# Substitutions in a nanobody designed against a bacterial DUF7660 domain-containing protein

The nanobody covered a mostly helical surface of its target, a bacterial DUF7660 domain-containing protein. There a phenylalanine and an isoleucine lay among glutamates, lysines and other polar residues, beside a loop near the N terminus. Nothing was tested at the bench, and all structures and binding outcomes were computed predictions.

Target sequence: MTIYMERKEINTKNDFQKFMEEIIFDFKNNKSSWENNNLKLFLEATLEYYRDIDGFYNNMNIKIDSEIPTWQLFADIITGAKYYE

Starting nanobody: EVQLVESGGGLVQPGGSLRLSCAASDYPVSGLFIGWYRQAPGKGREFVAAILTAGSTLYADSVKGRFTISRDNSKNTVYLQMNSLRAEDTAVYYCAATLVSNIDNSYWGQGTQVTVSS

Here is the predicted structure of the unmutated complex.
Amino acid sequence: MTIYMERKEINTKNDFQKFMEEIIFDFKNNKSSWENNNLKLFLEATLEYYRDIDGFYNNMNIKIDSEIPTWQLFADIITGAKYYE
Amino acid sequence: EVQLVESGGGLVQPGGSLRLSCAASDYPVSGLFIGWYRQAPGKGREFVAAILTAGSTLYADSVKGRFTISRDNSKNTVYLQMNSLRAEDTAVYYCAATLVSNIDNSYWGQGTQVTVSS
């Protein structure tokens, strides 16, 4: 079973709450799709994805400055941490 | 402990509509991840739709555009509006709820039968 999640604009605290609820639901109901499904793996992937995120943004033509903390940056890091190896 | 009672199932022709209700007791629906799952004979249980505490809605690809989940906090009830029904939608539909503070615990209703047949 696959829960359908697309990248969304995350511009506010409320948007980030909705995002976090969706990712928690995905973890509960689609855990087998998570490469990084324990705390150690997830924390390591969070760091590794953050280090590479400018490359991802350039490849996707996304104009986000990773030096500026934003709700979107936080959400993108968490999304990548699910699968980034 | 959350208790859930589904209703609104029945027999309907292809292309028809039904509205399922999931009435919760002993806990406000506004504080739950709550949704619908279905099980057809000989198949595993399949996710259909969910509404999360902040109001996000999620749908399986097979029902997107045809089903709509909603919540009425004053009646402590979640609804599934099912339009353009197909034979493949035939199943027992279960309501399920999860507390965010303990995502490994789910509470399930007893199910309501939906049959789409000529």
């Amino acid at each position: 079973m696959t829960i359908y999640m697309e990248r969304k604009e995350i511009n506010t605290k409320n948007d980030f709450q909705k995002f976090m609820e969706e990712i928690i639901f995905d973890f509960k109901n689609n855990k087998s799709s998570w490469e990084n499904n324990n705390l150690k793996l997830f924390l390591e992937a969070t760091l590794e994805y953050y280090r590479d995120i400018d490359g991802f943004y350039n490849n996707m033509n996304i104009k986000i400055d990773s030096e500026i903390p934003t709700w979107q940056l936080f959400a993108d890091i968490i999304t990548g941490a699910k699968y980034y190896e | 402990e959350v208790q859930l009672v589904e209703s609104g199932g029945g027999l309907v022709q292809p292309g028809g509509s039904l509205r399922l209700s999931c009435a919760a007791s002993d806990y406000p629906v506004s504080g739950l991840f709550i949704g619908w799952y279905r099980q057809a004979p000989g198949k595993g249980r399949e996710f259909v739709a969910a509404i999360l505490t902040a109001g996000s809605t999620l749908y399986a690809d097979s029902v997107k555009g045809r089903f709509t989940i909603s919540r009425d906090n004053s009646k402590n009830t979640v609804y599934l509006q099912m339009n353009s029904l197909r034979a493949e939608d035939t199943a027992v539909y279960y309501c399920a709820a999860t507390l965010v503070s303990n995502i490994d615990n789910s509470y399930w209703g007893q199910g309501t039968q939906v049959t789409v047949s000529s």

Residues were numbered sequentially along each chain, not by an antibody scheme. Initially, binder Phe33 in CDR1, framework Phe47, and Ala50, Leu52 and Leu58 in CDR2 surrounded target Phe25. CDR2 also hydrogen-bonded to target Glu21 and Glu22, and CDR3 to target Lys28. Each variant was made from, and compared with, the best design so far, called the working design.

1. Changing phenylalanine 33 to tryptophan in CDR1 and alanine 54 to leucine in CDR2 was computed to be favorable. Trp33 kept the packing against target Glu21, Ile24 and Phe25 and added a hydrogen bond to Glu21, which a phenyl ring cannot donate. Leu54, like alanine, touched target Gln17 and Lys18 and bonded to Glu21 through its backbone. Binder Ile103 lost contact with target Ile24. Both substitutions were carried forward, their separate contributions unknown.

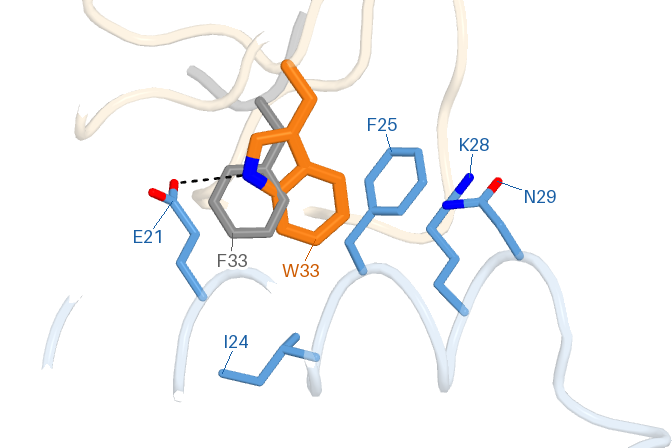
Phenylalanine 33 (old side chain, gray) to tryptophan (new, orange), with target Glu21, Ile24 and Phe25 (blue). Each close-up shows one of several predicted models, with close polar atoms joined by dashes; only those that persist from model to model count as bonds in the text.

2. With leucine 52 to lysine and leucine 54 to arginine, the variant was far inferior by the score. These CDR2 leucines had rested against target Glu21, Glu22 and Phe25, and against Gln17 and Lys18, respectively. No reliable pose emerged, suggesting that the nearby glutamates could not compensate for exchanging nonpolar packing for positive charges.

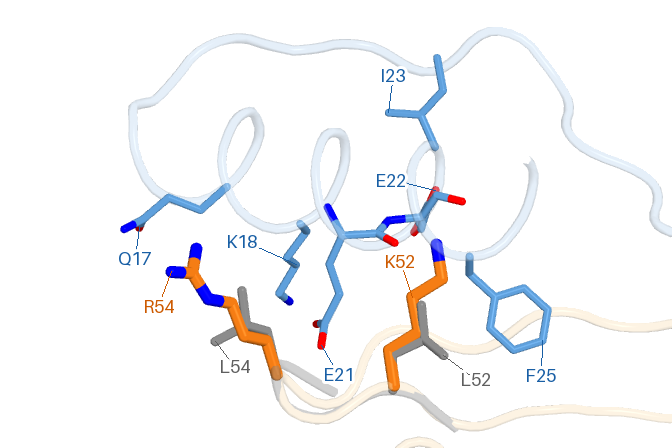
Leucine 52 to lysine and leucine 54 to arginine, overlaid on the earlier pose beside target Lys18, Glu21 and Phe25.

3. Leucine 52 to isoleucine with threonine 53 to asparagine made binding much less likely, by the model. Thr53 had held target Glu21 through both backbone and side-chain hydrogen bonds, and the variant could not be placed with confidence. Isoleucine's branching near the backbone or the loss of the threonine hydroxyl may have disturbed the fit.

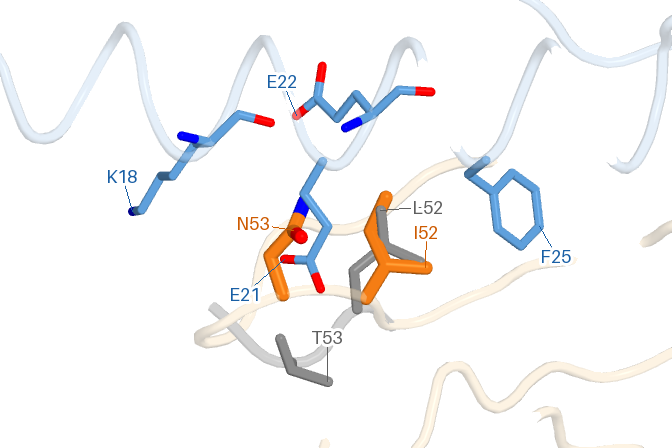
Leucine 52 to isoleucine and threonine 53 to asparagine, overlaid on the earlier pose beside target Glu21 and Phe25.

4. Threonine 53 to histidine with leucine 58 to phenylalanine was computed to be unfavorable. His53 touched and hydrogen-bonded to target Glu21 but lacked threonine's backbone bond, while Phe58 met target Glu22 and Phe25 as leucine had. The missing bond or the bulk of either ring could have been responsible.

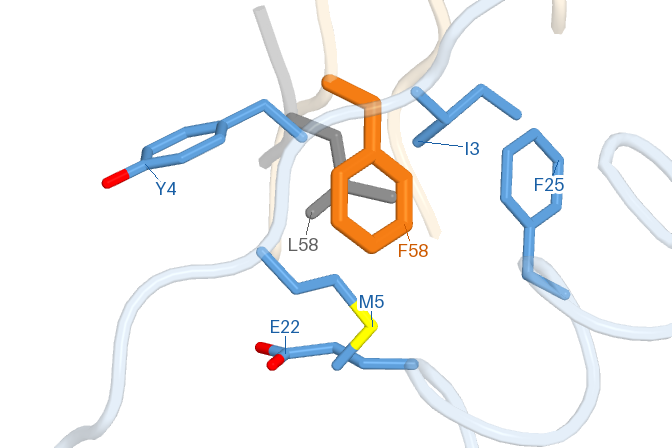
Leucine 58 to phenylalanine, with target Glu22 and Phe25.

5. Isoleucine 103 to tyrosine, in CDR3, was essentially neutral by the score. Tyr103 retained the packing and backbone hydrogen bond with target Lys28 and also reached Ile24. The extra contact brought no evident benefit, and isoleucine stayed.

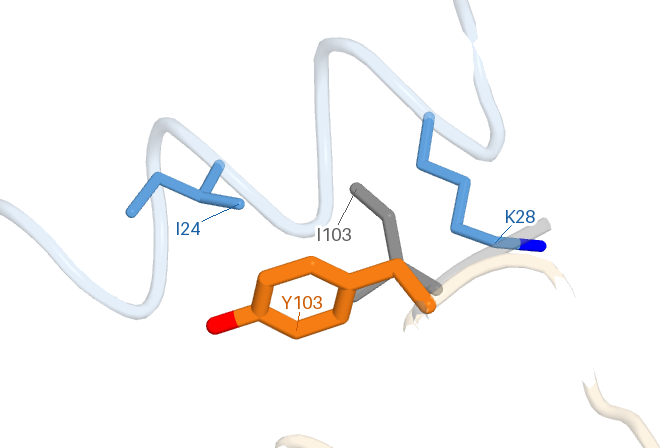
Isoleucine 103 to tyrosine, with target Ile24 and Lys28.

6. Leucine 52 to aspartate was computed to be strongly unfavorable, and gave no dependable pose. The short carboxylate would probably have given up leucine's packing against target Phe25 while repelling Glu21 and Glu22.

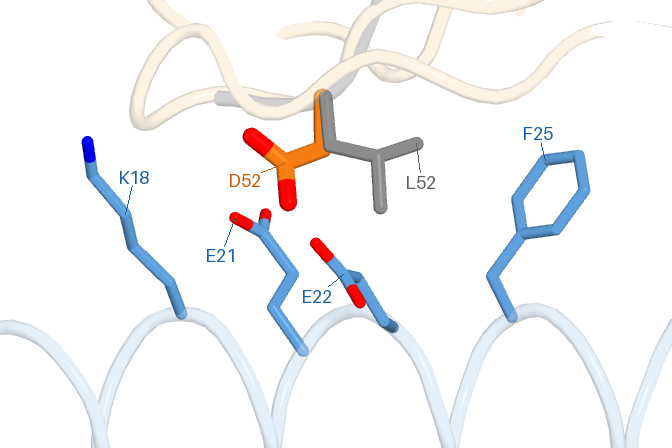
Leucine 52 to aspartate, overlaid on the earlier pose beside target Glu21, Glu22 and Phe25.

7. The variant carrying asparagine 102 to aspartate, in CDR3, was superior by the score. Neither residue touched the target consistently, so the contacts did not explain the gain. Asp102 joined the working design.

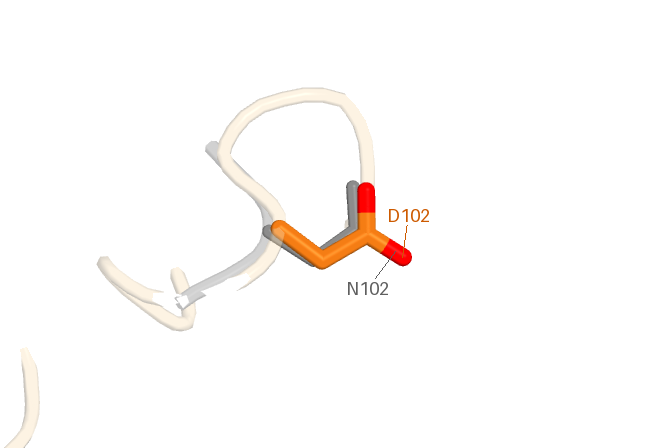
Asparagine 102 to aspartate, with no target residue near enough to draw.

8. Tryptophan 33 to asparagine left the nanobody far less likely to bind, by the model. The indole had spanned target Glu21, Ile24, Phe25 and Lys28 and hydrogen-bonded to Glu21. Asparagine can also donate a hydrogen bond, so the lack of a credible pose suggested that the broad aromatic surface mattered.

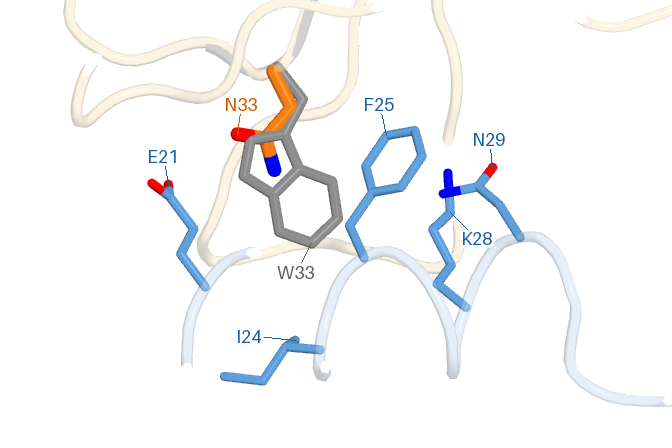
Tryptophan 33 to asparagine, overlaid on the earlier pose beside target Glu21, Ile24 and Phe25.

9. Threonine 53 to tyrosine with leucine 58 to glycine was markedly inferior by the score, and the binder's placement became uncertain. Tyrosine may have been too large to reproduce threonine's bonds to target Glu21, and glycine offered no side chain to cover Glu22 and Phe25.

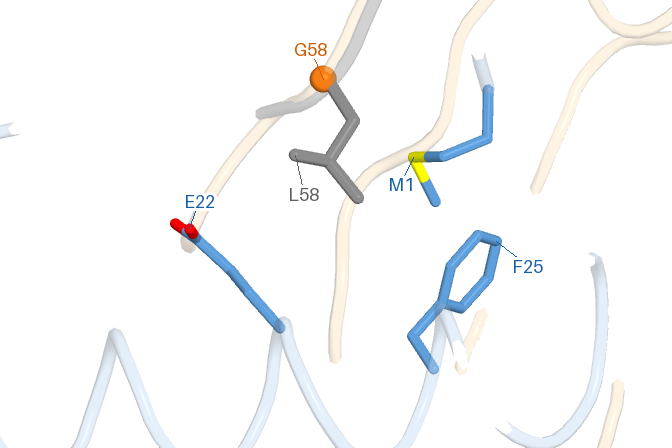
Leucine 58 to glycine, overlaid on the earlier pose beside target Glu22 and Phe25.

10. Threonine 57 to glutamate was computed to make little difference and was not kept. Although its CDR2 neighbors touched the target, position 57 made no persistent contact before or after, which may explain why it tolerated a charge.

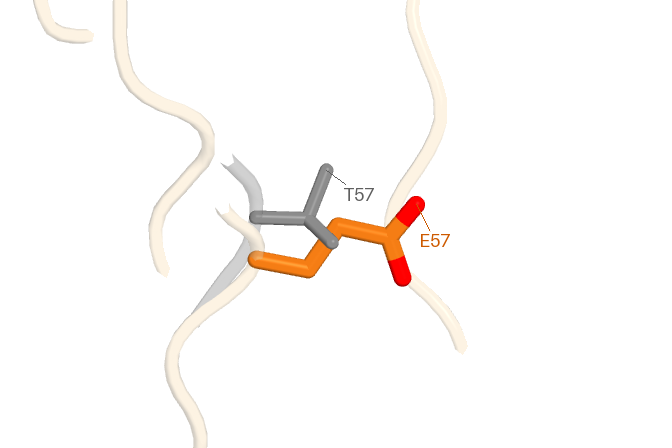
Threonine 57 to glutamate, with no target residue near enough to draw.

11. Combining leucine 52 to glutamate with leucine 58 to valine was computed to be highly unfavorable. Both leucines had lain against target Glu22 and Phe25, and no convincing pose remained. An acid facing the target's glutamates, a shorter reach at position 58, or both were plausible causes.

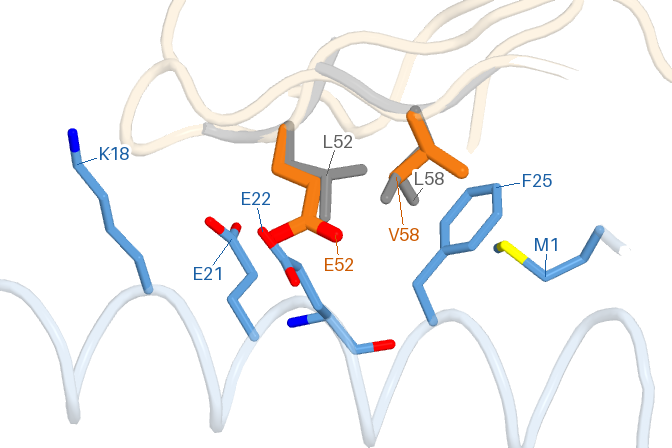
Leucine 52 to glutamate and leucine 58 to valine, overlaid on the earlier pose beside target Glu22 and Phe25.

12. After leucine 54 to phenylalanine and serine 56 to proline, binding was much less likely, by the model, and the pose was unresolved. Leu54 had contacted target Gln17, Lys18 and Glu21, and Ser56 had hydrogen-bonded to Glu22. Proline removed the hydroxyl and may have distorted CDR2, although the new aromatic ring could also have interfered.

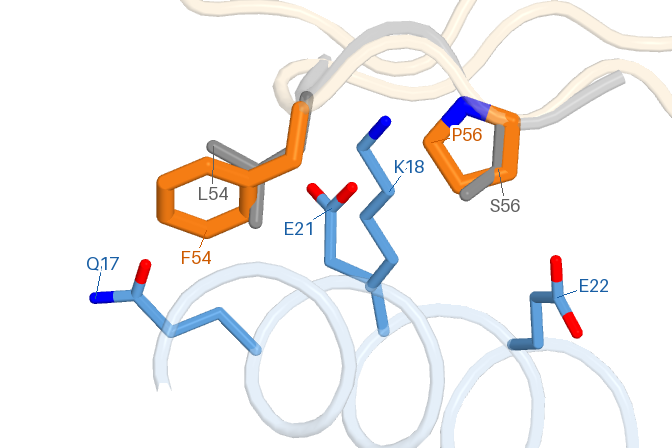
Leucine 54 to phenylalanine and serine 56 to proline, with target Gln17, Lys18, Glu21 and Glu22.

13. Leucine 52 to lysine, this time alone, was far inferior by the score and yielded no trustworthy pose. Charges of both signs had now fared badly here, implying that leucine's nonpolar fit against target Phe25 mattered more than charge pairing with Glu21 and Glu22.

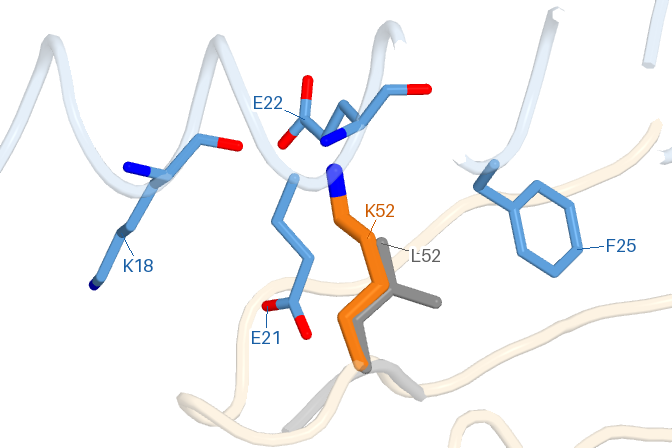
Leucine 52 to lysine, overlaid on the earlier pose beside target Glu21, Glu22 and Phe25.

14. Threonine 98 to glycine, in CDR3, was computed to be very unfavorable. Thr98 had touched and hydrogen-bonded to target Lys28, whereas glycine made no lasting contact. The binder shifted: its Trp33 lost target Glu21 and Ile24, and its Val100 met them instead. Threonine may therefore have helped to position the binder as well as to hold the lysine.

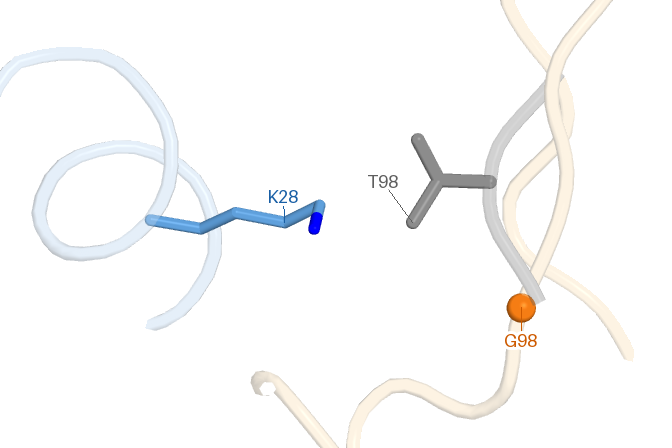
Threonine 98 to glycine, with target Lys28.

15. Serine 56 to asparagine in CDR2 and serine 106 to aspartate in CDR3 made binding more likely, by the model. Asn56 kept a hydrogen bond to target Glu22 and also lay against Lys18, bonding to its backbone. Asp106 turned a hydrogen bond with target Lys28 into a salt bridge. Binder Thr53 and Ile103 gained packing against target Glu21 and Ile24, respectively, while binder Leu54 lost its Glu21 contacts. Either substitution could have produced the gain, and both entered the working design.

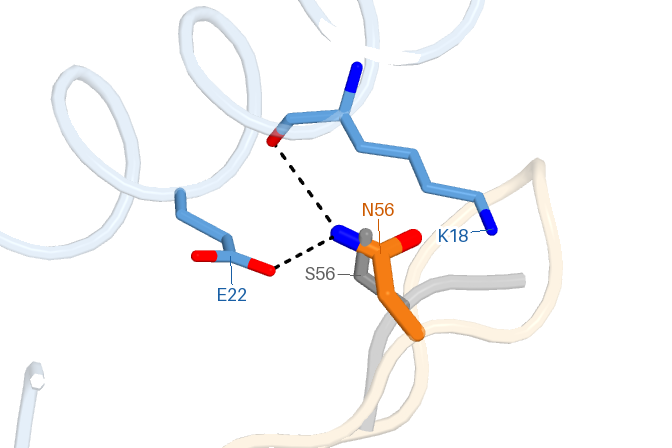
Serine 56 to asparagine, with target Lys18 and Glu22.

16. The variant with leucine 52 to isoleucine and asparagine 56 to aspartate was greatly inferior by the score, with no well-defined pose. An aspartate side chain could not donate asparagine's hydrogen bonds to target Lys18 and Glu22, and might have repelled the latter. Isoleucine may also have fitted poorly against target Phe25, but it was never tried alone.

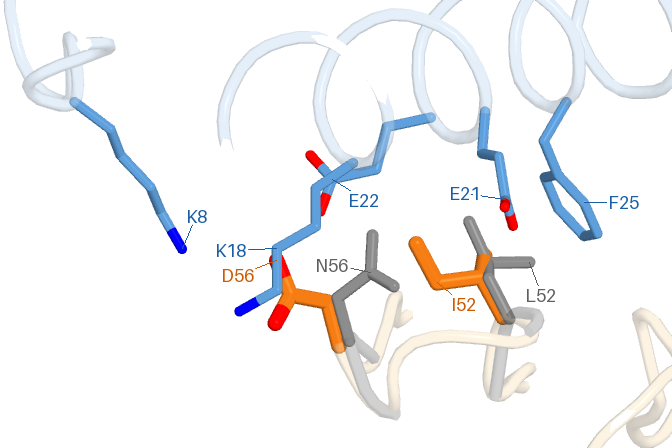
Leucine 52 to isoleucine and asparagine 56 to aspartate, with target Lys18, Glu22 and Phe25.

17. Leucine 54 to glutamate was computed to be unfavorable. Glu54 still touched target Lys18, without forming a salt bridge, and regained the backbone bond to Glu21, but lost Gln17. Binder Asp61 gained packing against target Tyr4, while Thr53 and Ile103 lost the packing acquired in variant 15. An added negative charge near target Glu21 may have contributed.

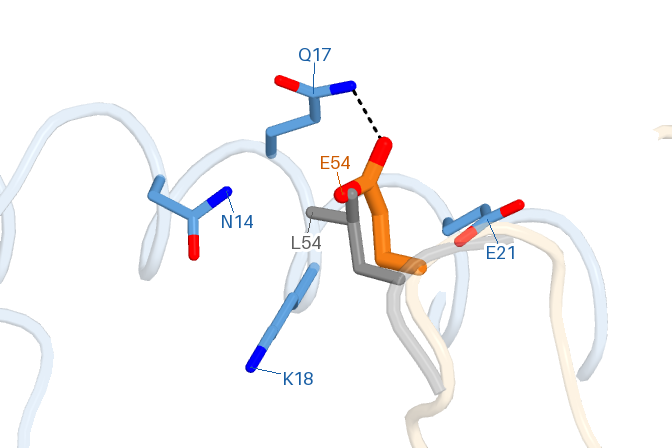
Leucine 54 to glutamate, with target Gln17, Lys18 and Glu21.

Variant 15 was the best overall, carrying Trp33, Leu54, Asn56, Asp102 and Asp106. It was far superior to the starting nanobody by the score, and its interface was predicted with moderate confidence.

Final nanobody: EVQLVESGGGLVQPGGSLRLSCAASDYPVSGLWIGWYRQAPGKGREFVAAILTLGNTLYADSVKGRFTISRDNSKNTVYLQMNSLRAEDTAVYYCAATLVSDIDNDYWGQGTQVTVSS

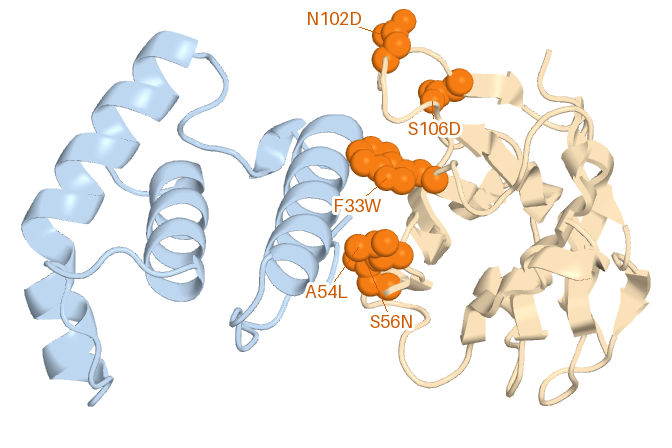
The final complex, with the target pale blue, the binder pale orange and the substituted side chains as orange spheres.

The predictions favored a nonpolar enclosure for target Phe25, formed by a large aromatic residue at binder position 33, leucines at 52 and 58, Phe47 and Ala50. Around it they favored neutral hydrogen-bond donors facing the target's acids: Trp33 and Thr53 for Glu21, and Asn56 for Glu22. Target Lys28 was met by an acid at binder position 106 and the backbone of Ile103, while leucine was preferred to glutamate at 54. At the margins, binder Tyr37 bonded to target Asn29, and binder Tyr59 and Asp61 made backbone bonds to target Tyr4 and Thr2. Asp102 was favored without a steady contact. The predictions argued against either charge at 52, a small polar residue at 33 and glycine at 98. On the weaker evidence of paired substitutions, they also discouraged isoleucine at 52, replacing Thr53, shortening Leu58, and proline or aspartate at 56.